Client: What is the target, and where does the binder sit?

Consultant: It is a DUF3558 domain-containing protein from Streptomyces, possibly just one domain of it. The site is an exposed strand edge flanked by loops, many of them charged. No binder discussed here has been made or assayed, so structures and outcomes alike are computed.

Client: The target sequence is: MVAAAVTGAVLLGGGADDEVRPGPTASSPAVSSPSASAADDPRGGDDGPTPTVEGWTVVANPDQGLAFDVPGSWAPKSRSWVTYVAEDDDPEEKPLVAMKAPAVLKEKWCGSDGDRDGSVDYTPLAGAGTRGNNGARSTEEIARNDSANWVYGAFAQPDRDKVATEPVTRFTTDSGIEGSLATSRSSGAAKQGKCDVNGKATTFAFESADGDLVSWSFYGAADVADEVPDSTVREILATLREYTPSDS

The starting minibinder is: DEREELVRFIEDLLTDPGGHSERAQRLAREVRAAARELGARTSRPMFLFDLADVVAFALDKLEPLYRAVKRE

Folding the sequences together gives this model.
């Protein structure tokens, strides 16, 4: 039944595939097959809370009970996605800093064949996501260190001295989450390939309702025409909120 | 199920590192190797991937290592 969809849609599913079923020129009675139970997705049931900004979309991490909104041009990834950066010269490629359930802006923003083997490596324009920080001593330390590590790892290797971190400040989201905020930036980083650009990162670290230290981070290319403005980063961060996942 | 449990354990291992046993570090190394084999790198040293796909790809190798970590 799946290969041919049918007319007679209700848009409650928001444009699922309910219209193009087996042709109903003269419709048979009950040709609508039993609801597409095989199309059920045990993980697709939690889309997170409703976005709080018109035209934006929600990025949800149901494992942490956290959500934030991004402009519609961003692409949320599912809860099982991760991204991280590692030292270039670490053969074990251990994470310097990571995030889970990210949203990505222009995942193929710049392409490069940096190792000249005919395959293209892609640099995204920006991304944002969350992580746990168990073992950290304070939200101020998390904000400083994570933002610096995102910039160093993604944009400034091997030159840590090209990374500068602004003073840590306090910030409160629209939902009332209070925490520590820091932004780091690179300048003068070496250009080894055409996609090597300066970058920036903003980390907001806070204590969750469970008492755990958690952080939200943004990273993105800087000093480029497509740079996400700091005001947009703050608008995204302002939407960060805790929520109760529907499948918990 | 144990597969979803493994995915969540590895997410935490990769994104909230620290104080992990040698067996857990070995599990993390095998996950990173599997991700690389699937072509998970972007340009530079940045990695972006669906960990559930990596676990599915390498489950036969990862599952015994995870069980050894759980027995600790």
């Amino acid at each position: 039944m799946v290969a041919a969809a049918v007319t007679g849609a209700v848009l409650l599913g928001g444009g699922a595939d309910d219209e193009v079923r087996p042709g109903p020129t003269a419709s048979s009675p009950a040709v609508s097959s039993p609801s597409a139970s095989a199309a059920d997705d045990p993980r697709g049931g939690d889309d997170g809370p409703t976005p709080t900004v018109e035209g934006w979309t929600v990025v949800a991490n149901p494992d942490q009970g956290l959500a934030f909104d991004v402009p519609g041009s961003w692409a949320p990834k599912s809860r099982s996605w991760v991204t991280y950066v590692a030292e270039d010269d670490d053969p074990e490629e251990k994470p310097l800093v990571a995030m889970k359930a990210p949203a990505v802006l222009k995942e193929k923003w710049c392409g490069s064949d940096g190792d000249r083997d005919g395959s293209v490596d892609y640099t995204p324009l920006a991304g944002a996501g969350t992580r746990g920080n168990n073992g950290a001593r304070s939200t101020e330390e998390i904000a400083r260190n994570d933002s610096a590590n995102w910039v160093y790892g993604a944009f400034a290797q091997p030159d840590r001295d090209k990374v500068a971190t602004e003073p840590v400040t306090r910030f409160t989201t629209d939902s009332g989450i209070e925490g520590s905020l820091a932004t780091s930036r690179s300048s003068g980083a070496a250009k080894q390939g055409k996609c090597d650009v300066n970058g920036k990162a903003t980390t907001f670290a806070f204590e969750s309702a469970d008492g755990d230290l958690v952080s939200w981070s943004f990273y993105g290319a800087a000093d480029v025409a497509d740079e996400v403005p700091d005001s947009t980063v703050r608008e995204i961060l302002a939407t960060l909120r805790e929520y109760t996942p529907s499948d918990s | 199920d144990e597969r979803e449990e493994l995915v969540r354990f590895i997410e935490d291992l990769l994104t909230d590192p620290g104080g992990h046993s040698e067996r857990a570090q070995r599990l993390a190394r095998e996950v990173r190797a599997a991700a690389r084999e699937l072509g998970a790198r972007t340009s530079r040293p940045m990695f972006l991937f669906d960990l559930a796909d990596v676990v599915a790809f390498a489950l036969d190798k990862l599952e015994p290592l995870y069980r050894a970590v759980k027995r600790e």

How do they meet?

Consultant: Binder residues 45 to 51 run antiparallel to target residues 80 to 86, pairing backbone to backbone. The binder's first helix lies by target Lys100 and Arg131, and its second by target Glu92 and Glu93. Each round makes substitutions in the reference, the best binder so far.

Client: The first round combines Glu11Pro, Leu48Ala and Glu63Arg. Binder Glu11, in the first helix, forms a salt bridge with target Lys100 but lies near target Asp63. Leu48, on the strand, touches target Trp81, Thr83, Val104 and Glu107. Binder Glu63 has no lasting contact.

Consultant: This is a large predicted gain, and the design becomes the reference. Pro11 rests against target Lys100, Ala48 keeps target Trp81 and Thr83, and Arg63 makes no stable contact. Binder Pro17 now meets target Arg131 and Asn133. Relief of the repulsion from target Asp63 may help, but no substitution can be credited individually.

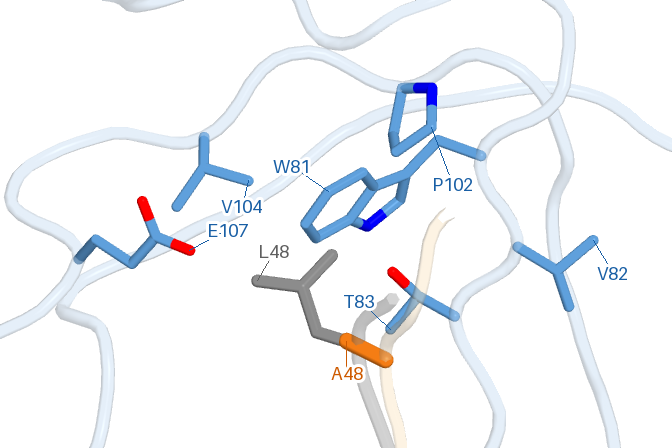
Leu48Ala near target Trp81, Thr83, Val104 and Glu107, with the old side chain gray, the new one orange and target residues blue. In every panel, a dashed line is a polar contact in that particular model; the text goes by what most predictions agree on, which may be fewer bonds.

Client: What about Asp16Asn? This binder loop residue touches target Gly132 and Asn133 and hydrogen-bonds to target Asn134.

Consultant: It is predicted to be neutral, so the reference stays. Asn16 bonds to the backbone of target Asn133 and Asn134, suggesting that a polar group serves here without a charge.

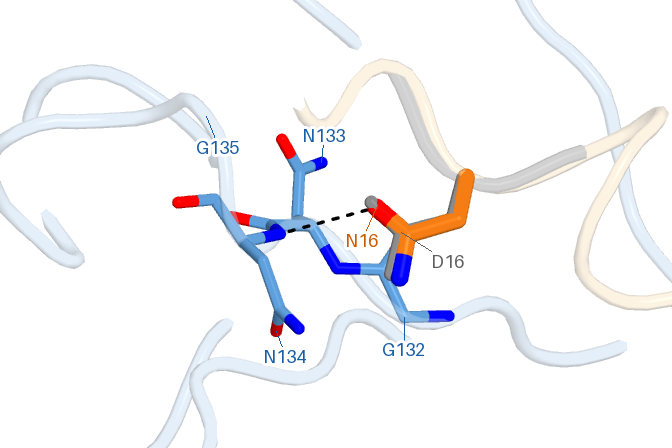
Asp16Asn beside target Gly132, Asn133 and Asn134.

Client: And Ala52Gly, in the binder's third helix, where alanine only grazes target Ser80?

Consultant: The substitution is predicted to be tolerated. Glycine grazes the same serine, so the methyl group probably adds little.

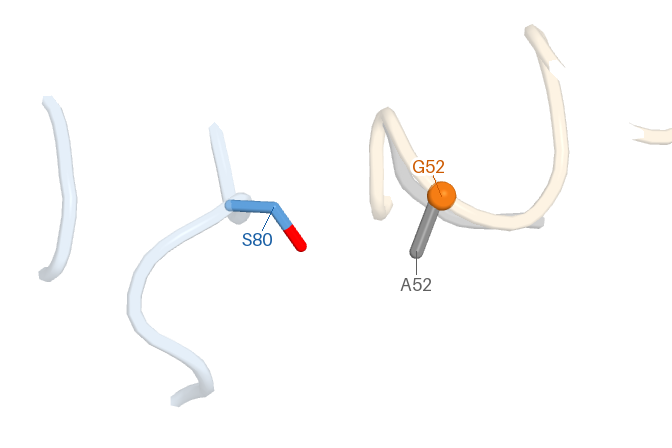
Ala52Gly near target Ser80.

Client: Next is Ala48Phe, where the strand alanine touches target Trp81 and Thr83.

Consultant: Predicted binding is essentially unchanged. The ring keeps both and reaches target Lys77, Val104 and Glu107. There seems to be room for bulk but no reward for it, and Ala48 stays.

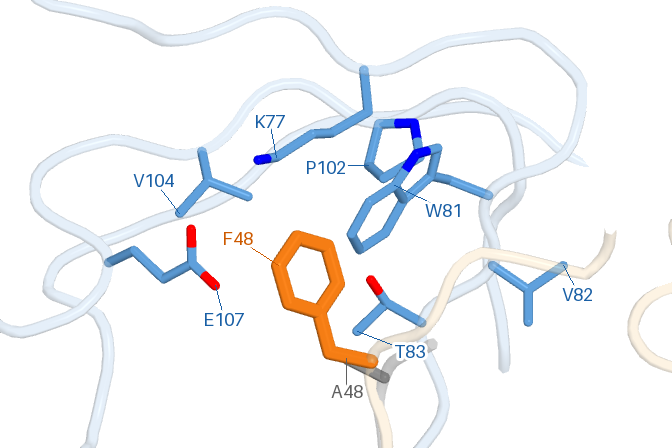
Ala48Phe near target Lys77, Trp81, Thr83, Val104 and Glu107, with the old binder overlaid on the new pose.

Client: Consider Thr15Gly, Arg29Met and Phe49Trp together. Thr15, ending the first helix, touches target Val82, Ala98 and Lys100, and its backbone bonds to target Arg131. Arg29, in the second helix, brushes target Glu92. Phe49 pairs with target Val82 and lies against target Tyr84.

Consultant: That is a poorer predicted binder, and it is dropped. Gly15 keeps only the backbone bond, Met29 has no stable contact, and Trp49 still pairs while touching target Val82 and Tyr84. The pose shifts, and binder Asp12 loses its salt bridge to target Lys100. Lost threonine packing or the larger ring could be responsible, but the effects cannot be separated.

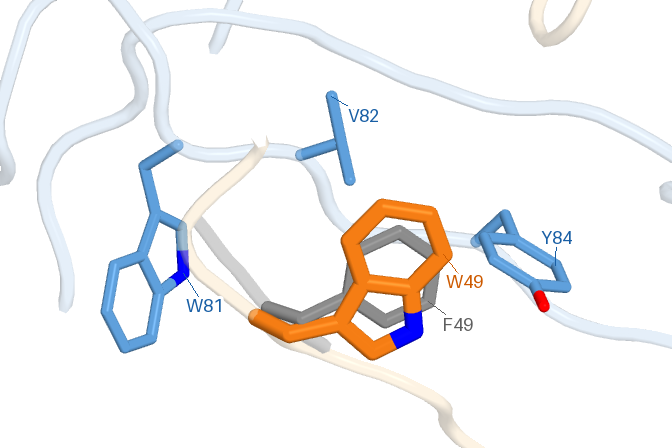
Phe49Trp near target Val82 and Tyr84, with the old binder overlaid on the new pose.

Client: What of Asp16Glu, Met46Leu and Asp50Glu? Asp16 holds the target's Asn134 loop. On the strand, Met46 contacts target Thr83, Val85 and Tyr219, while Asp50 bonds to target Ser78 and Ser80 and touches target Trp81.

Consultant: Together they are predicted to be neutral. Glu16 loses the hydrogen bonds and touches only target Gly132. Leu46 keeps the methionine's partners and adds target Pro124, while Glu50 keeps both serines. The latter two preserve the original chemistry, which may explain the tolerance.

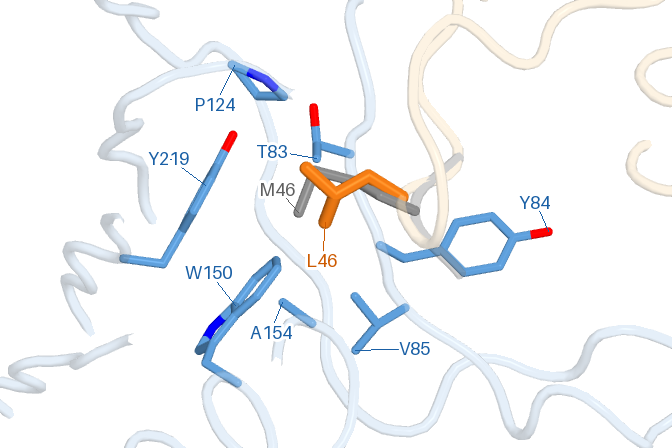
Met46Leu among target Thr83, Val85, Pro124 and Tyr219.

Client: How does Leu14Val fare? This first-helix leucine lightly touches target Pro95 and Ala98.

Consultant: There is no appreciable predicted gain or loss. Valine skims target Val82 and Pro95, so a smaller nonpolar side chain appears sufficient.

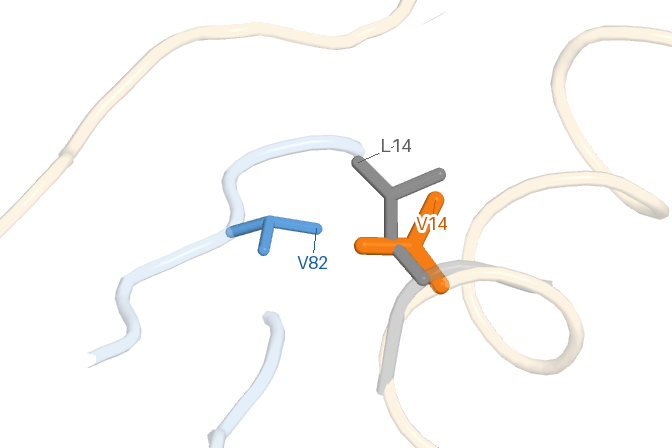
Leu14Val near target Val82.

Client: Now take Ser43Val, Arg44Glu and Asp50Glu. In the loop before the binder's strand, Ser43 bonds to the backbone of target Tyr122, and Arg44 to that of target Asp88. Asp50 bonds to target Ser78 and Ser80.

Consultant: The set is predicted to be tolerated, leaving the reference in place. Val43 meets target Pro124, and Glu50 retains the serines. Glu44 sits near the like charge of target Asp121, but its backbone bonds to target Tyr122 and Thr123, perhaps compensating.

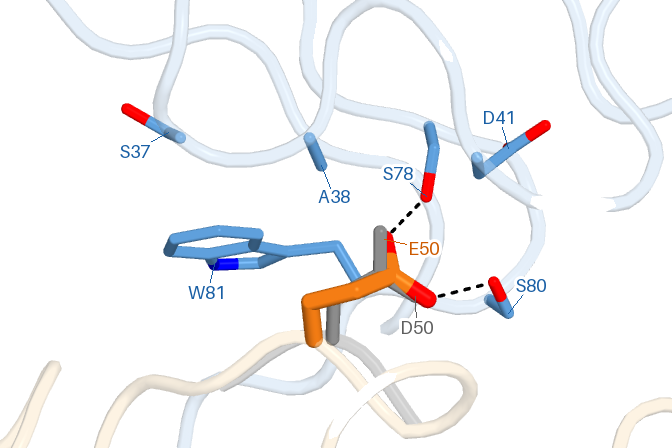
Asp50Glu beside target Ser78, Ser80 and Trp81.

Client: And Pro45Ser? The proline leads into the binder's strand, pairing with target Ala86 and touching target Ala154.

Consultant: This is predicted to stabilize the complex, and Ser45 enters the reference. It keeps the pairing and hydrogen-bonds to target Asp88, Gln157 and the Gly153 backbone. Binder Thr42 also pairs with target Tyr122. The hydroxyl suits these polar neighbors, though removing the rigid ring may itself let the loop settle.

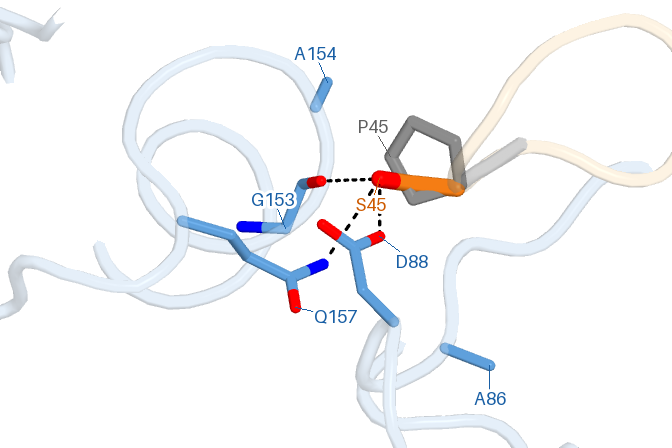
Pro45Ser among target Ala86, Asp88, Gly153, Ala154 and Gln157.

Client: What happens with Asp16Asn, Arg44Pro and Ala48Gln? Asp16 bonds to target Asn134, Arg44 now forms salt bridges with target Asp88 and Asp196, and Ala48 touches target Trp81.

Consultant: The combination is predicted to be neutral. Asn16 bonds to the target loop's backbone, Gln48 touches target Trp81 and Thr83, and Pro44 lies against target Asp121. The salt bridges vanish, so they may contribute little, as is common near solvent.

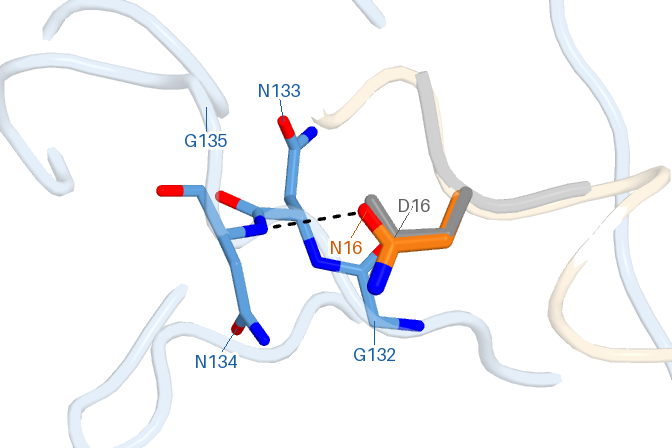
Asp16Asn next to target residues Gly132 through Gly135.

Client: How about Met46Arg? The methionine nestles among target Thr83, Val85, Pro124 and Tyr219.

Consultant: It is predicted to be tolerated, without displacing the reference. Arginine retains only target Pro124, while binder Phe47 gains a backbone bond to target Thr83. That bond may offset the lost packing.

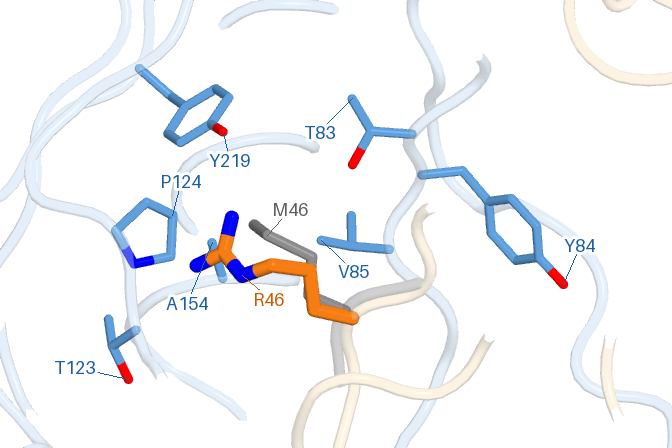
Met46Arg near target Thr83, Val85, Pro124 and Tyr219.

Client: Suppose Asp16Asn, Met46Arg and Ala48Gln come together, starting from the same contacts with the target's Asn134 loop, Val85 patch and Trp81, respectively.

Consultant: The result is neither a better nor a poorer predicted binder. Asn16 keeps hydrogen bonds to the loop, Arg46 touches target Pro124 and bonds to the backbone of target Ala154, and Gln48 bonds to target Glu107. The new polar contacts seem at most to replace what is lost.

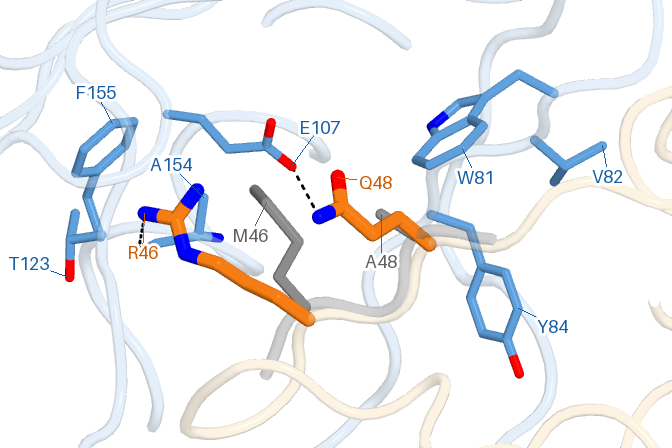
Met46Arg and Ala48Gln near target Trp81, Glu107 and Ala154.

Client: What does Leu14Thr do, given the leucine's faint contact with target Pro95 and Ala98?

Consultant: It is predicted to be deleterious and is not kept. Threonine still skims target Pro95, but binder Pro17 loses target Arg131 and Asn133. Since the similarly shaped valine is tolerated, polarity is the likely problem, perhaps unsettling the helix end and the following loop.

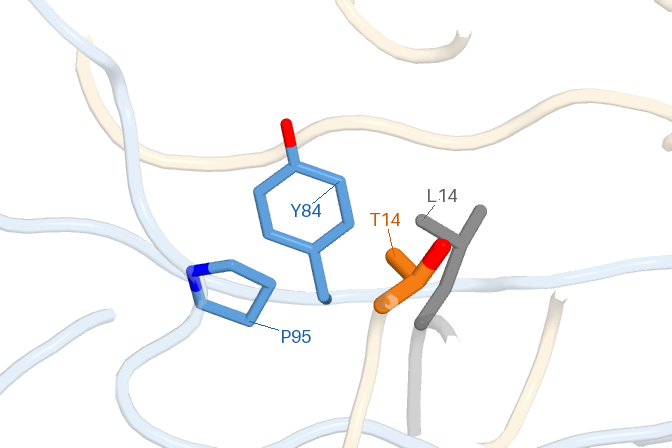
Leu14Thr near target Tyr84 and Pro95.

Client: Take His20Tyr, Met46Arg and Ala48Gln. His20, in a binder loop, has no lasting target contact. Met46 lies on the target's Val85 patch, and Ala48 on target Trp81.

Consultant: These are predicted to destabilize the complex, so the reference stands. Tyr20 makes no stable contact, Arg46 trades the patch for target Ala154, and Gln48 touches target Trp81 and Thr83. Binder Thr42 loses its pairing with target Tyr122. Tyr20 is a suspect, since the other two are tolerated alongside Asn16, but it is never tried alone and its contacts offer no explanation.

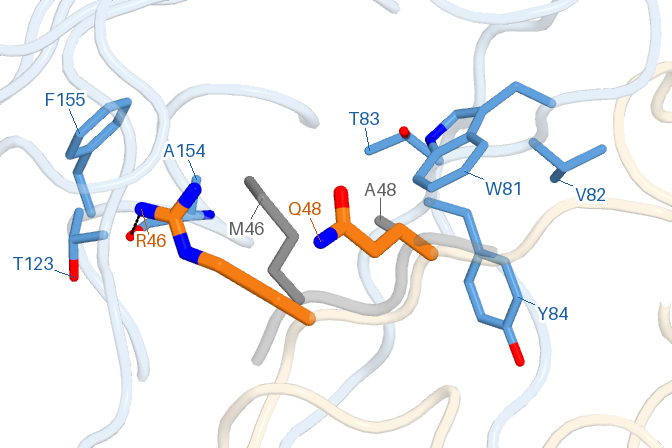
Met46Arg and Ala48Gln near target Trp81, Thr83 and Ala154.

Client: And Ser45Ala? Besides pairing with target Ala86, the serine bonds to target Asp88, Gly153 and Gln157.

Consultant: The change is predicted to be neutral, and serine stays. Alanine keeps only the backbone pairing. This suggests that the earlier predicted gain owes more to removing proline than to adding a hydroxyl.

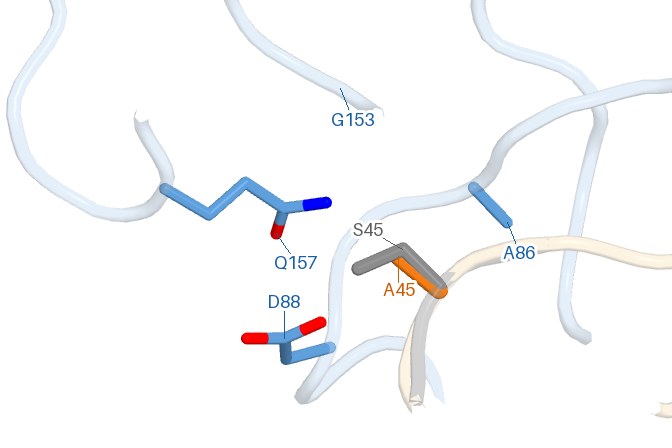
Ser45Ala among target Ala86, Asp88, Gly153 and Gln157.

Client: What about Arg44Gln, at the arginine that forms salt bridges with target Asp88 and Asp196?

Consultant: Predicted binding holds about level. Glutamine merely rests against target Asp88, which again suggests that the positive charge is dispensable.

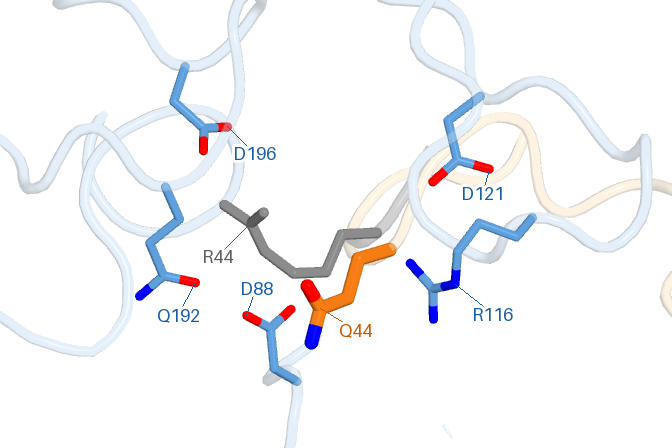
Arg44Gln near target Asp88 and Asp196.

Client: How does Asp16Asn fare alone on this reference, where aspartate touches target Gly132 and Asn133 and bonds to target Asn134?

Consultant: It is again predicted to be tolerated. Asparagine keeps target Gly132 and the bond to the target Asn134 backbone, apparently enough to match aspartate.

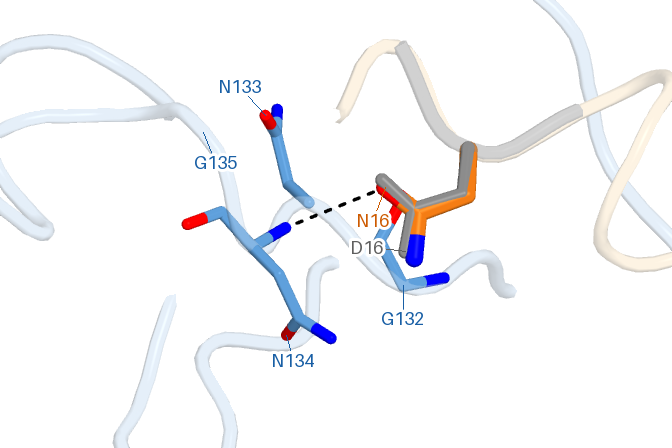
Asp16Asn alongside target Gly132, Asn133 and Asn134.

Client: Which design is best overall?

Consultant: The one carrying Glu11Pro, Pro45Ser, Leu48Ala and Glu63Arg. It is a far better predicted binder than the start, with a confidently modelled interface. Its sequence is: DEREELVRFIPDLLTDPGGHSERAQRLAREVRAAARELGARTSRSMFAFDLADVVAFALDKLRPLYRAVKRE

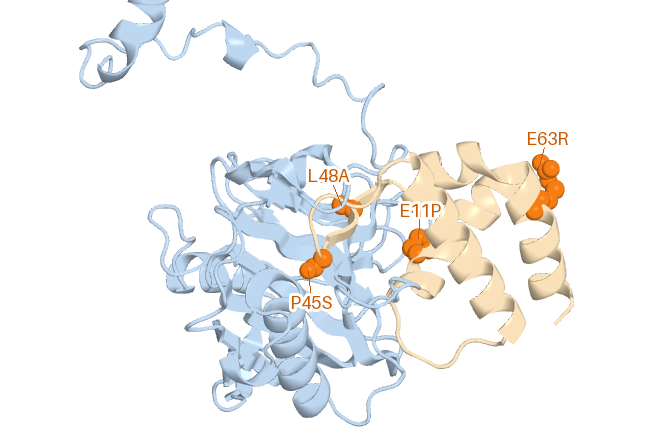
The final complex, with the target pale blue, the binder pale orange and side chains that differ from the start as orange spheres.

Client: So what does this target want from a binder?

Consultant: The predictions favor backbone pairing of binder residues 45, 47, 49 and 51 with target Ala86, Tyr84, Val82 and Ser80. Binder Phe47 and Phe49 cover target Tyr84, and an acidic residue at binder position 50 meets target Ser78 and Ser80. Binder Thr15, Asp16 and Pro17 hold the target's 131 to 134 stretch, while binder Asp12 and Arg36 form salt bridges with target Lys100 and Glu93, though neither bridge is probed by substitution.

On the binder, the predictions favor serine or alanine over proline at 45, and a nonpolar residue over threonine at 14. Position 16 accepts aspartate or asparagine, while 44, 46 and 48 accept varied side chains without a predicted gain. Pro11, Ala48 and Arg63 are supported only as a set. The combinations to avoid, on these predictions, are Gly15 with Met29 and Trp49, and Tyr20 with Arg46 and Gln48.